Design review of a minibinder against a LysR family transcriptional regulator

The target is a LysR family transcriptional regulator from Gammaproteobacteria, possibly just one domain of it.

Target sequence: MSSKKILQEPAARYFLEVVRSGSISEAASRLNVASSAISRQIAKLEASLDTLLFERTARGMQPSAAGELLAAYALRVQMDSDRLFR

Starting binder sequence: MSEEEEAVARALEYFIEWLMEKKGMSVIEALKRMARFVQEARRDGDDPTLEEAIEMFVEEMAA

Computed backbone of the complex, before any changes:
């Protein structure tokens, strides 16, 4: 029961929504959850990776290098999970 | 997800599993090492795509 647990529900869904929307508050609105719940899950991911997943840029909140890699990995993990339900 | 994005995600998962099997790394360690590699490349003025960064890191770890 290892490193794949880092992306267990709801962490993957929350993280990917922030990536897609560019904002924790917008992601919270789209998912109909509290912003603090999303912030907590992102903080747990950052602690596990010992790095930040987002940066402030001229374009706003954008994924860091770790954020980009985690997003690609999270999408793949979600696809595998969907296959297992079949 | 586009066909290209799916291919990149599949390659990343495959390479992470290879690192776990052959080098004894966790998923977390593999992602941390790869992210650091990309960050250093970007600091040096490069701007690799995600696919290019994965390829470069794979070549380094295979050496």

Every structure and outcome here is a computed prediction, and none is a laboratory measurement.

Round 1 makes A9M + E13K + V27F in the binder, and predicted binding improves over the running best, so far the starting design. On helix 1, A9 only grazes the target's A72 and R76, whereas the longer M9 rests against both and adds L75. E13 pairs with the target's R76 but sits near the like-charged D80. K13 instead forms a salt bridge with D80 and lies along Y73, R76 and V77. On helix 2, F27 keeps the valine's contacts with the target's S3 and Y73 and extends to I6 and L70. Fuller hydrophobic packing and a better charge match probably contribute, though no single change can take the credit. All three are carried forward.

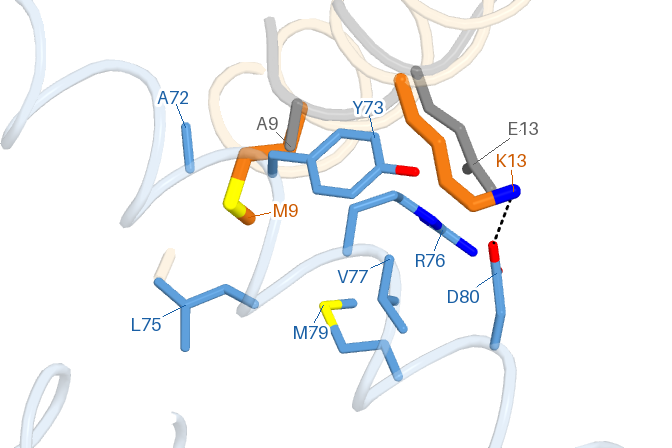
E13K and A9M near the target's A72, Y73, L75, R76 and D80, with old side chains in gray, new ones in orange and target residues in blue. Each close-up shows one of several predicted models, with close polar atoms joined by dashes; some don't hold up in repeat predictions, and the text doesn't count them.

With R10E + I28A in place in round 2, the target is predicted to be engaged better than by the running best. On helix 1, E10 lies against the target's R76 as R10 did, but no longer puts one positive charge beside another. On helix 2, A28 gives up the isoleucine's contacts with the target's M1 and I6 and keeps only L49, which the binder's F27 now also reaches. Relief of repulsion, more room for the phenylalanine, or both may explain the gain. Both changes stay.

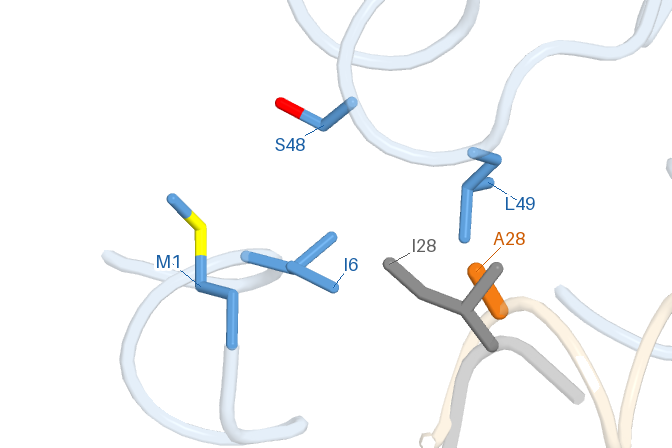
I28A beside the target's M1, I6, S48 and L49.

Round 3 puts E6L + K32R in the binder, and the result is predicted to be on par with the running best. On helix 1, L6 still touches the target's M79 but cannot make the glutamate's salt bridge with R83. On helix 2, R32 keeps the lysine's hydrogen bond to the backbone of the target's L49 and its contact with T51, while the salt bridge with D50 becomes simple packing. The binder's E17 also loses a hydrogen bond to the target's Y73. These polar losses carry no evident net cost, and neither change is adopted.

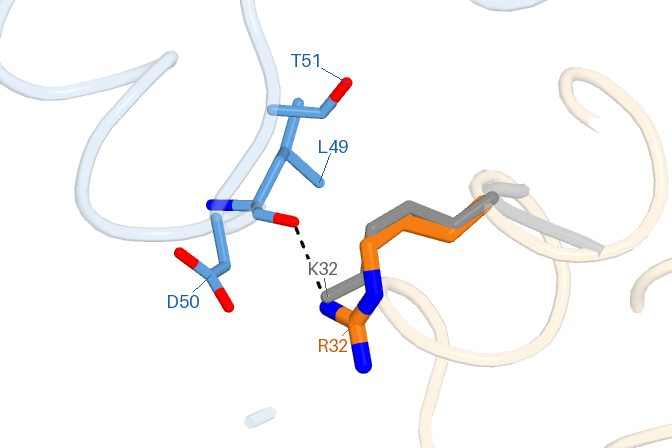
K32R with the target's L49, D50 and T51.

With the running best as the baseline, K32R + R42Y in round 4 lowers predicted affinity. R32 behaves as it did in the previous round. Farther along helix 2, R42 forms a salt bridge with the target's E68, and the uncharged Y42 hardly reaches that residue. Losing this charge pair is the likelier cause, though the tyrosine is not tested alone. The pair is dropped.

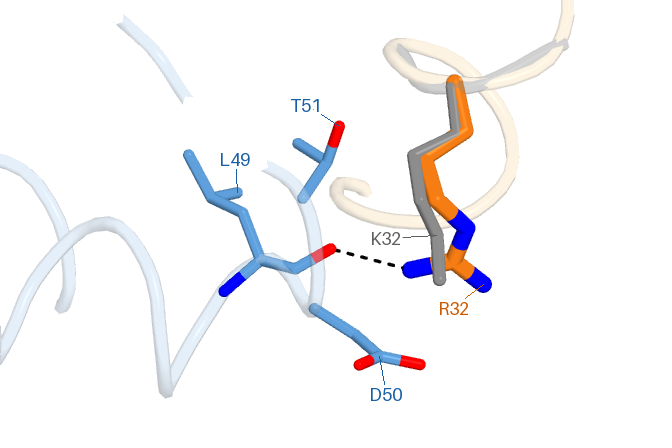
K32R next to the target's L49, D50 and T51.

If E17R + L31M is made, as in round 5, binding is expected to be poorer. On helix 1, R17 loses the glutamate's hydrogen bond to the target's Y73 and finds no lasting partner. On helix 2, L31 sits against the target's L49, L69 and L70, and M31 lets go of L49. The binder's K32 also loses its hydrogen bond to that residue's backbone, and K13 slips off the target's V77. New packing elsewhere apparently does not make up for these losses, and the running best stands.

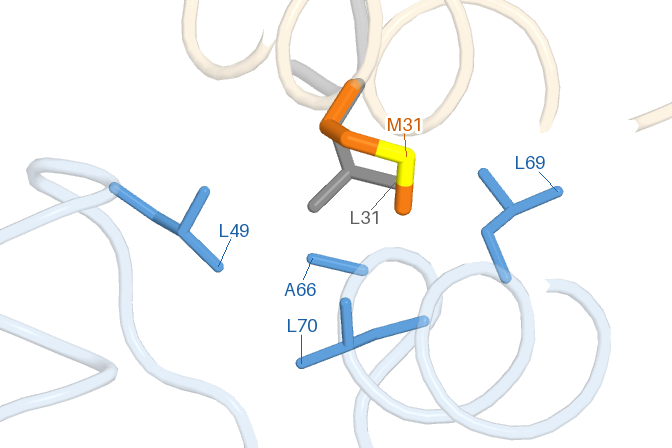
L31M among the target's L49, A66, L69 and L70.

As a variant of the running best, K32R + A41V in round 6 is predicted to be a stronger binder. R32 again holds the backbone of the target's L49 and rests on D50 and T51. Position 41, also on helix 2, has no stable target contact as alanine or valine. Elsewhere, the binder's E6 gains a backbone hydrogen bond with the target's R76, and the binder's L50 leaves the target's L69. Since K32R also appears in a level result and a poorer one, the valine may be helping indirectly, but the contacts do not show how. Both changes are kept.

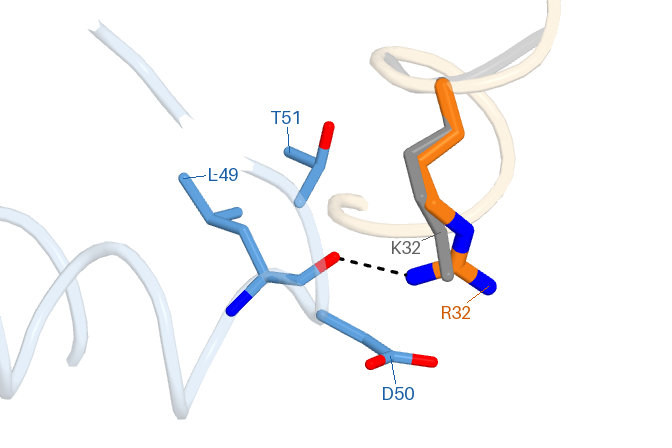
K32R alongside the target's L49, D50 and T51.

Round 7 makes E6L + A35P, and predicted binding deteriorates sharply versus the running best. The binder can no longer be placed on the target with confidence, so there are no new contacts to read. Beforehand, E6 engages the target's R76, M79 and R83, and A35 lies against A65 and A66 from within helix 2. Proline lacks the amide hydrogen a helix needs and tends to kink it. It is the main suspect, since E6L was tolerated in round 3. Both changes are discarded.

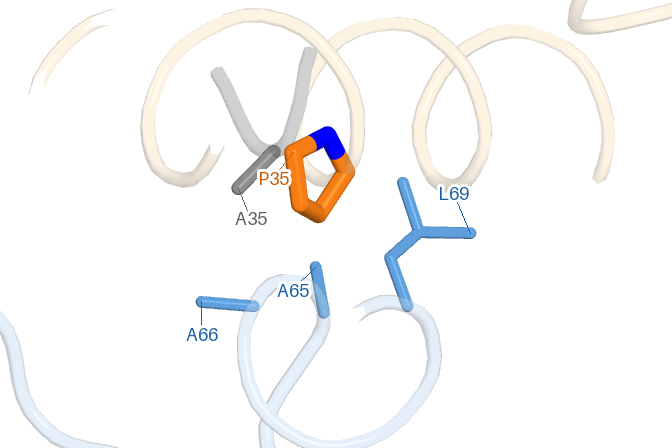
A35P near the target's A65, A66 and L69.

With E6D + E10F in place in round 8, the target is predicted to be engaged worse than by the running best. The shorter D6 forms a salt bridge with the target's R76 but loses the backbone hydrogen bond and the reach to M79 and R83. One helical turn away, F10 lies on R76 as the glutamate did, without the complementary charge. Lost reach, lost charge or aspartate's poor fit to a helix could each be responsible. Neither change is kept.

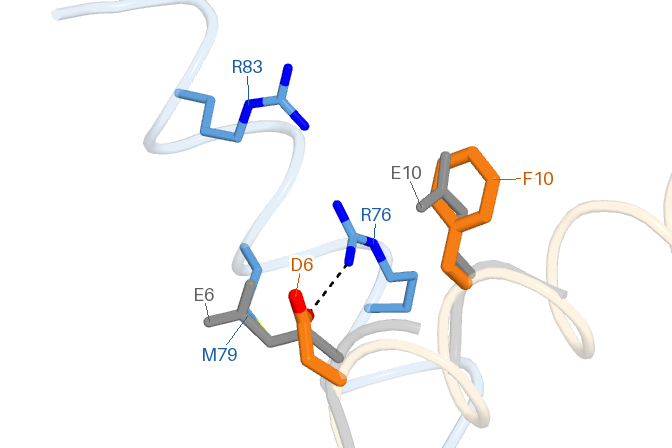
E6D and E10F with the target's R76, M79 and R83.

Round 9 puts A28F + M34L in the binder, which is predicted to bind far more poorly than the running best. F28 spreads from the target's L49 onto S3, I6 and S48, but the neighboring F27 loses I6 and L49, and R32 loses the target's D50. Also on helix 2, L34 touches the target's L69 just as the methionine did. The new ring seems to compete with F27 for space, which fits the gain when position 28 shrank in round 2, although a cost from L34 cannot be excluded. The pair is set aside.

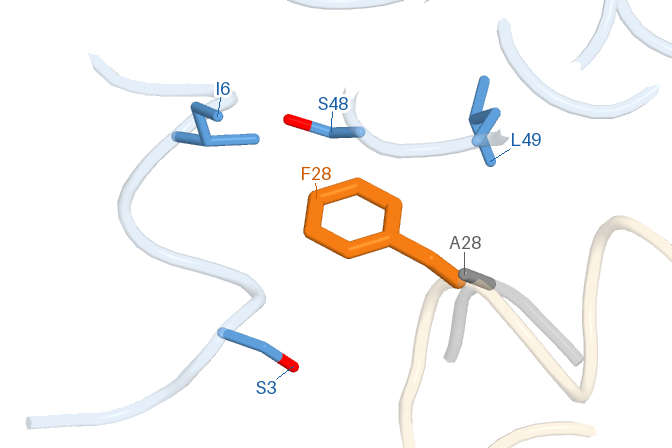
A28F facing the target's S3, I6, S48 and L49.

Against the running best, M1H + L12A in round 10 raises predicted affinity. In the binder's N-terminal loop, M1 rests on the target's M79, while H1 only brushes L75 and M79. On helix 1, L12 packs against the target's L69 and A72, and A12 makes only glancing contact there. Meanwhile the binder's E17 settles onto the target's Y73 and the binder's L50 onto E68 and L69, though E6 loses its backbone hydrogen bond. Removing bulk may let other side chains seat better. Both changes are carried forward.

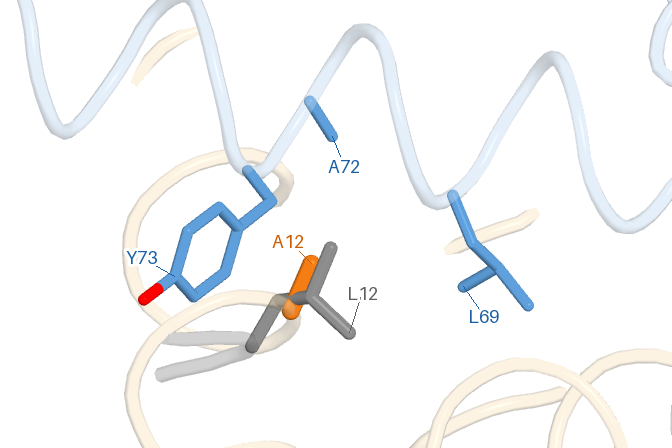
L12A opposite the target's L69, A72 and Y73.

If V8I + L50P is made, as in round 11, binding is expected to be poorer. On helix 1, V8 just grazes the target's A72, and I8 has no lasting contact. On helix 3, P50 gives up the leucine's packing against the target's E68 and L69. That loss, perhaps with distortion of the helix, is the more plausible cause, and the running best is unchanged.

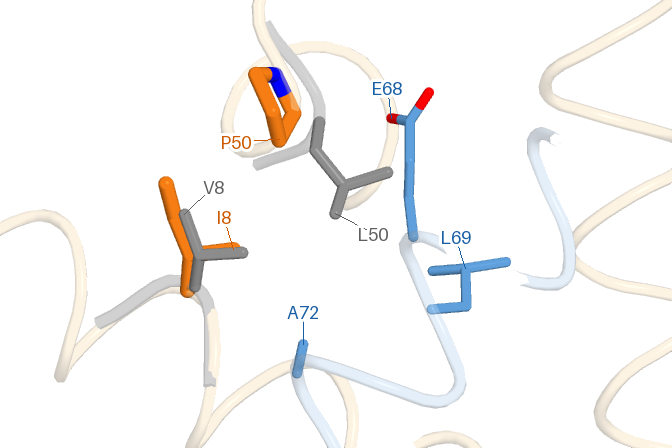
L50P and V8I with the target's E68, L69 and A72.

As a variant of the running best, E6R + V8T + M9Q in round 12 is predicted to be an equally effective binder. All three lie on helix 1 and preserve the existing contacts: R6 with the target's M79, T8 faintly with A72, and Q9 with A72, L75 and R76. Glutamine is about as long as methionine, which suggests that reach matters more than strict hydrophobicity at position 9. None is adopted.

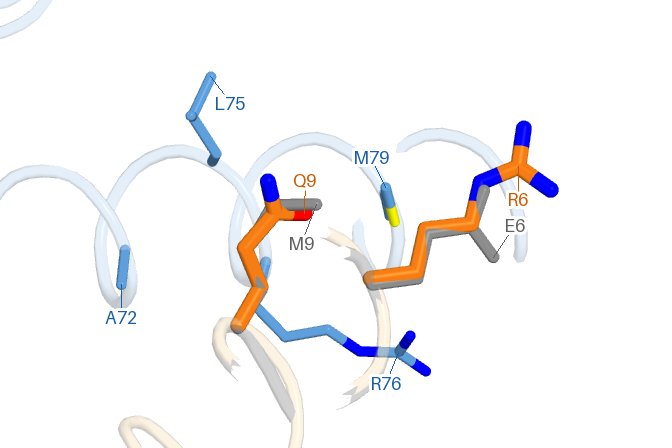
M9Q and E6R along the target's A72, L75, R76 and M79.

Round 13 makes S2T + E21R + R33Y, and predicted binding improves over the running best. These positions lie in the N-terminal loop, helix 1 and helix 2 respectively, and none holds a stable target contact before or after. The contacts therefore do not explain the gain, which may come through the binder's own fold. All three are kept.

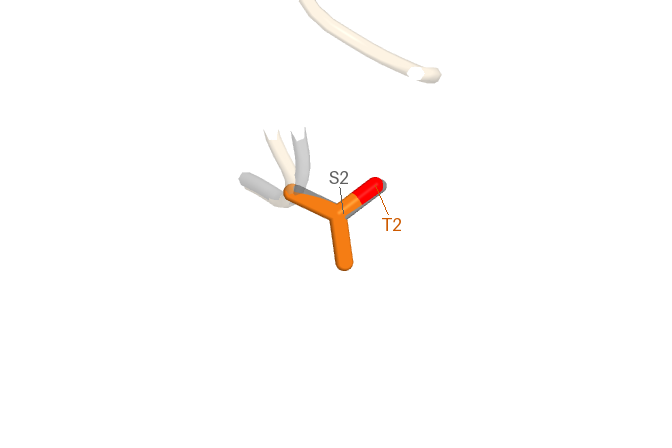
S2T, with no target residue close enough to be drawn.

With E17I + R32S in place in round 14, the target is predicted to be engaged worse than by the running best. I17 loses both the hydrogen bond and the packing with the target's Y73. S32 appears too short to stand in for arginine: it scarcely meets the target's L49 and gives up the backbone hydrogen bond along with D50 and T51. Either loss could account for the result, and both changes are dropped.

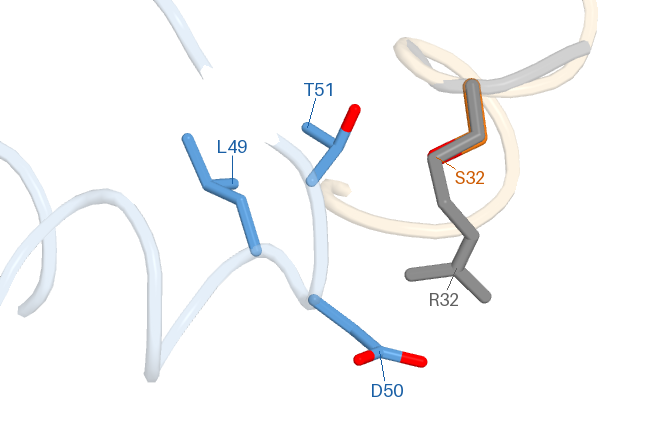
R32S near the target's L49, D50 and T51.

Round 15 puts E10Y + L31V in the binder, and the result is predicted to be on par with the running best. Y10 keeps the contact with the target's R76, so a negative charge seems dispensable here. The smaller V31 trades the target's L49, L69 and L70 for A66. The contacts do not explain why so much packing can go without a net penalty, and the two changes may offset each other. The running best stays.

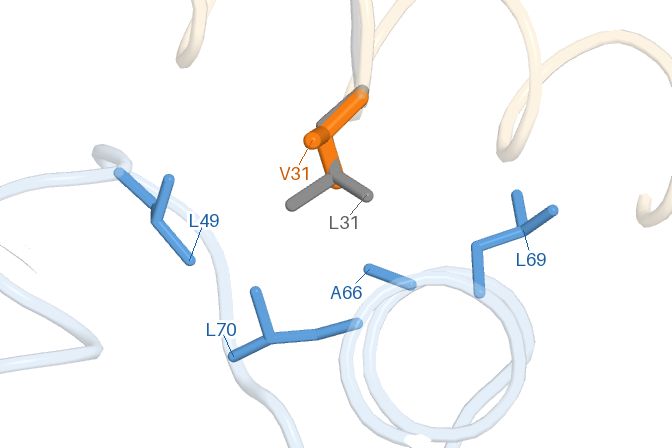
L31V with the target's L49, A66, L69 and L70.

Relative to the running best, E6L + E17D + A53V in round 16 lowers predicted affinity. L6 keeps the target's M79 but forfeits the salt bridge with R83, which the glutamate makes in the running best. D17 preserves both interactions with Y73, and position 53 on helix 3 remains clear of the target. The binder's K13 also loses its salt bridge with the target's D80. Since E6L was tolerated once before, this second loss may be the more telling. None of the changes is retained.

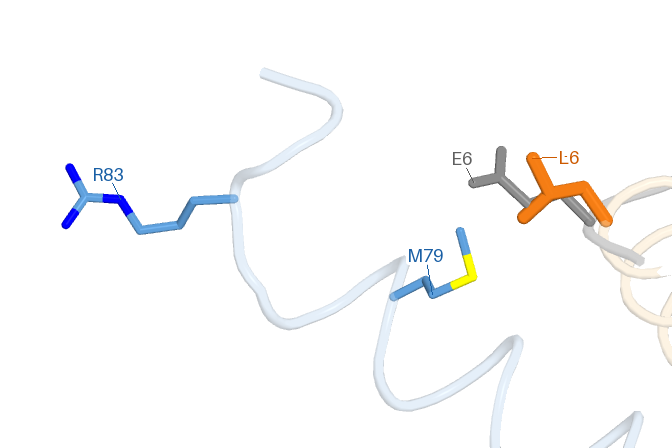
E6L beside the target's M79 and R83.

If E10Q + F27L + Q39F is made, as in round 17, binding is expected to be poorer. Q10 still lies on the target's R76. L27 holds S3, I6 and Y73 but falls short of L49 and L70, which the phenylalanine reaches. On helix 2, F39 only skims the target's A65, where the glutamine packs, and the binder's E17 loses its hydrogen bond to Y73. Reduced coverage at position 27 fits round 1, but it is not isolated here. All three are discarded.

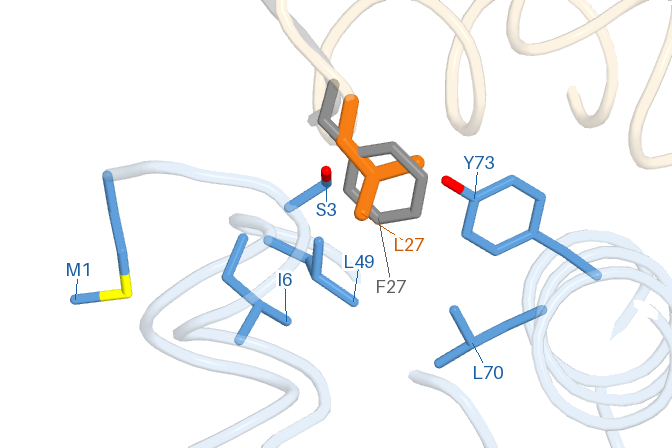
F27L among the target's S3, I6, L49, L70 and Y73.

As a variant of the running best, M34Y + Q39M in round 18 is predicted to be a much weaker binder. On helix 2, Y34 still touches the target's L69, while M39 nearly loses A65. The binder's L50 comes away from the target's E68 and L69, and E6 loses its salt bridge with R83. The rigid ring may crowd the area around L69. Both replacements of the flexible M34 accompany large predicted losses, though neither is tested alone. The pair is not kept.

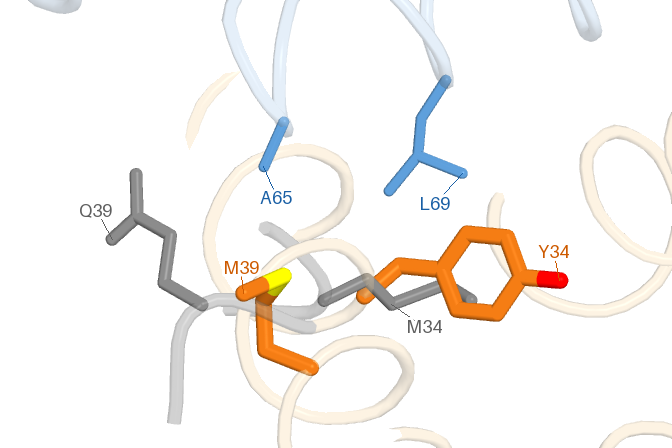
M34Y and Q39M with the target's A65 and L69.

The overall best is the round 13 design, which combines the changes from rounds 1, 2, 6, 10 and 13. It is predicted to bind far better than the starting design, with a confidently modelled interface.

Final binder sequence: HTEEEEAVMEAAKYFIEWLMRKKGMSFAEALRYMARFVQEVRRDGDDPTLEEAIEMFVEEMAA

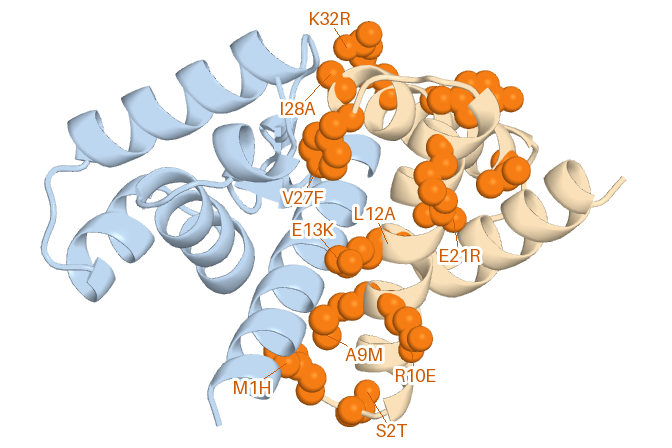
The whole final complex, with the target in pale blue, the binder in pale orange and side chains that differ from the start as orange spheres.

The predictions favor a binder that covers the target's hydrophobic surface around I6, L49, L69, L70 and Y73 without crowding it. On helix 2, that means a large aromatic at 27, a small neighbor at 28, an aliphatic residue such as leucine or valine at 31, methionine at 34 and alanine at 35. Helix 1 does well with a long side chain at 9 across the target's A72, L75 and R76, alanine at 12 and isoleucine at 16 against Y73. On helix 3, leucine at 50 covers the target's E68 and L69.

Among polar contacts, the predictions favor the binder's K13 against the target's D80, R42 against E68, E17 hydrogen bonded to Y73, and a long basic residue at 32 reaching the backbone of L49. Binder positions 6 and 10 appear more tolerant, though glutamate suits their neighbors, the target's R83 and R76. The things to avoid are proline at 35 or 50, bulk at 28, replacing M34 or Q39, a short side chain at 32, and a positive charge at 10. Because every round combines changes, these preferences remain inferences about individual positions.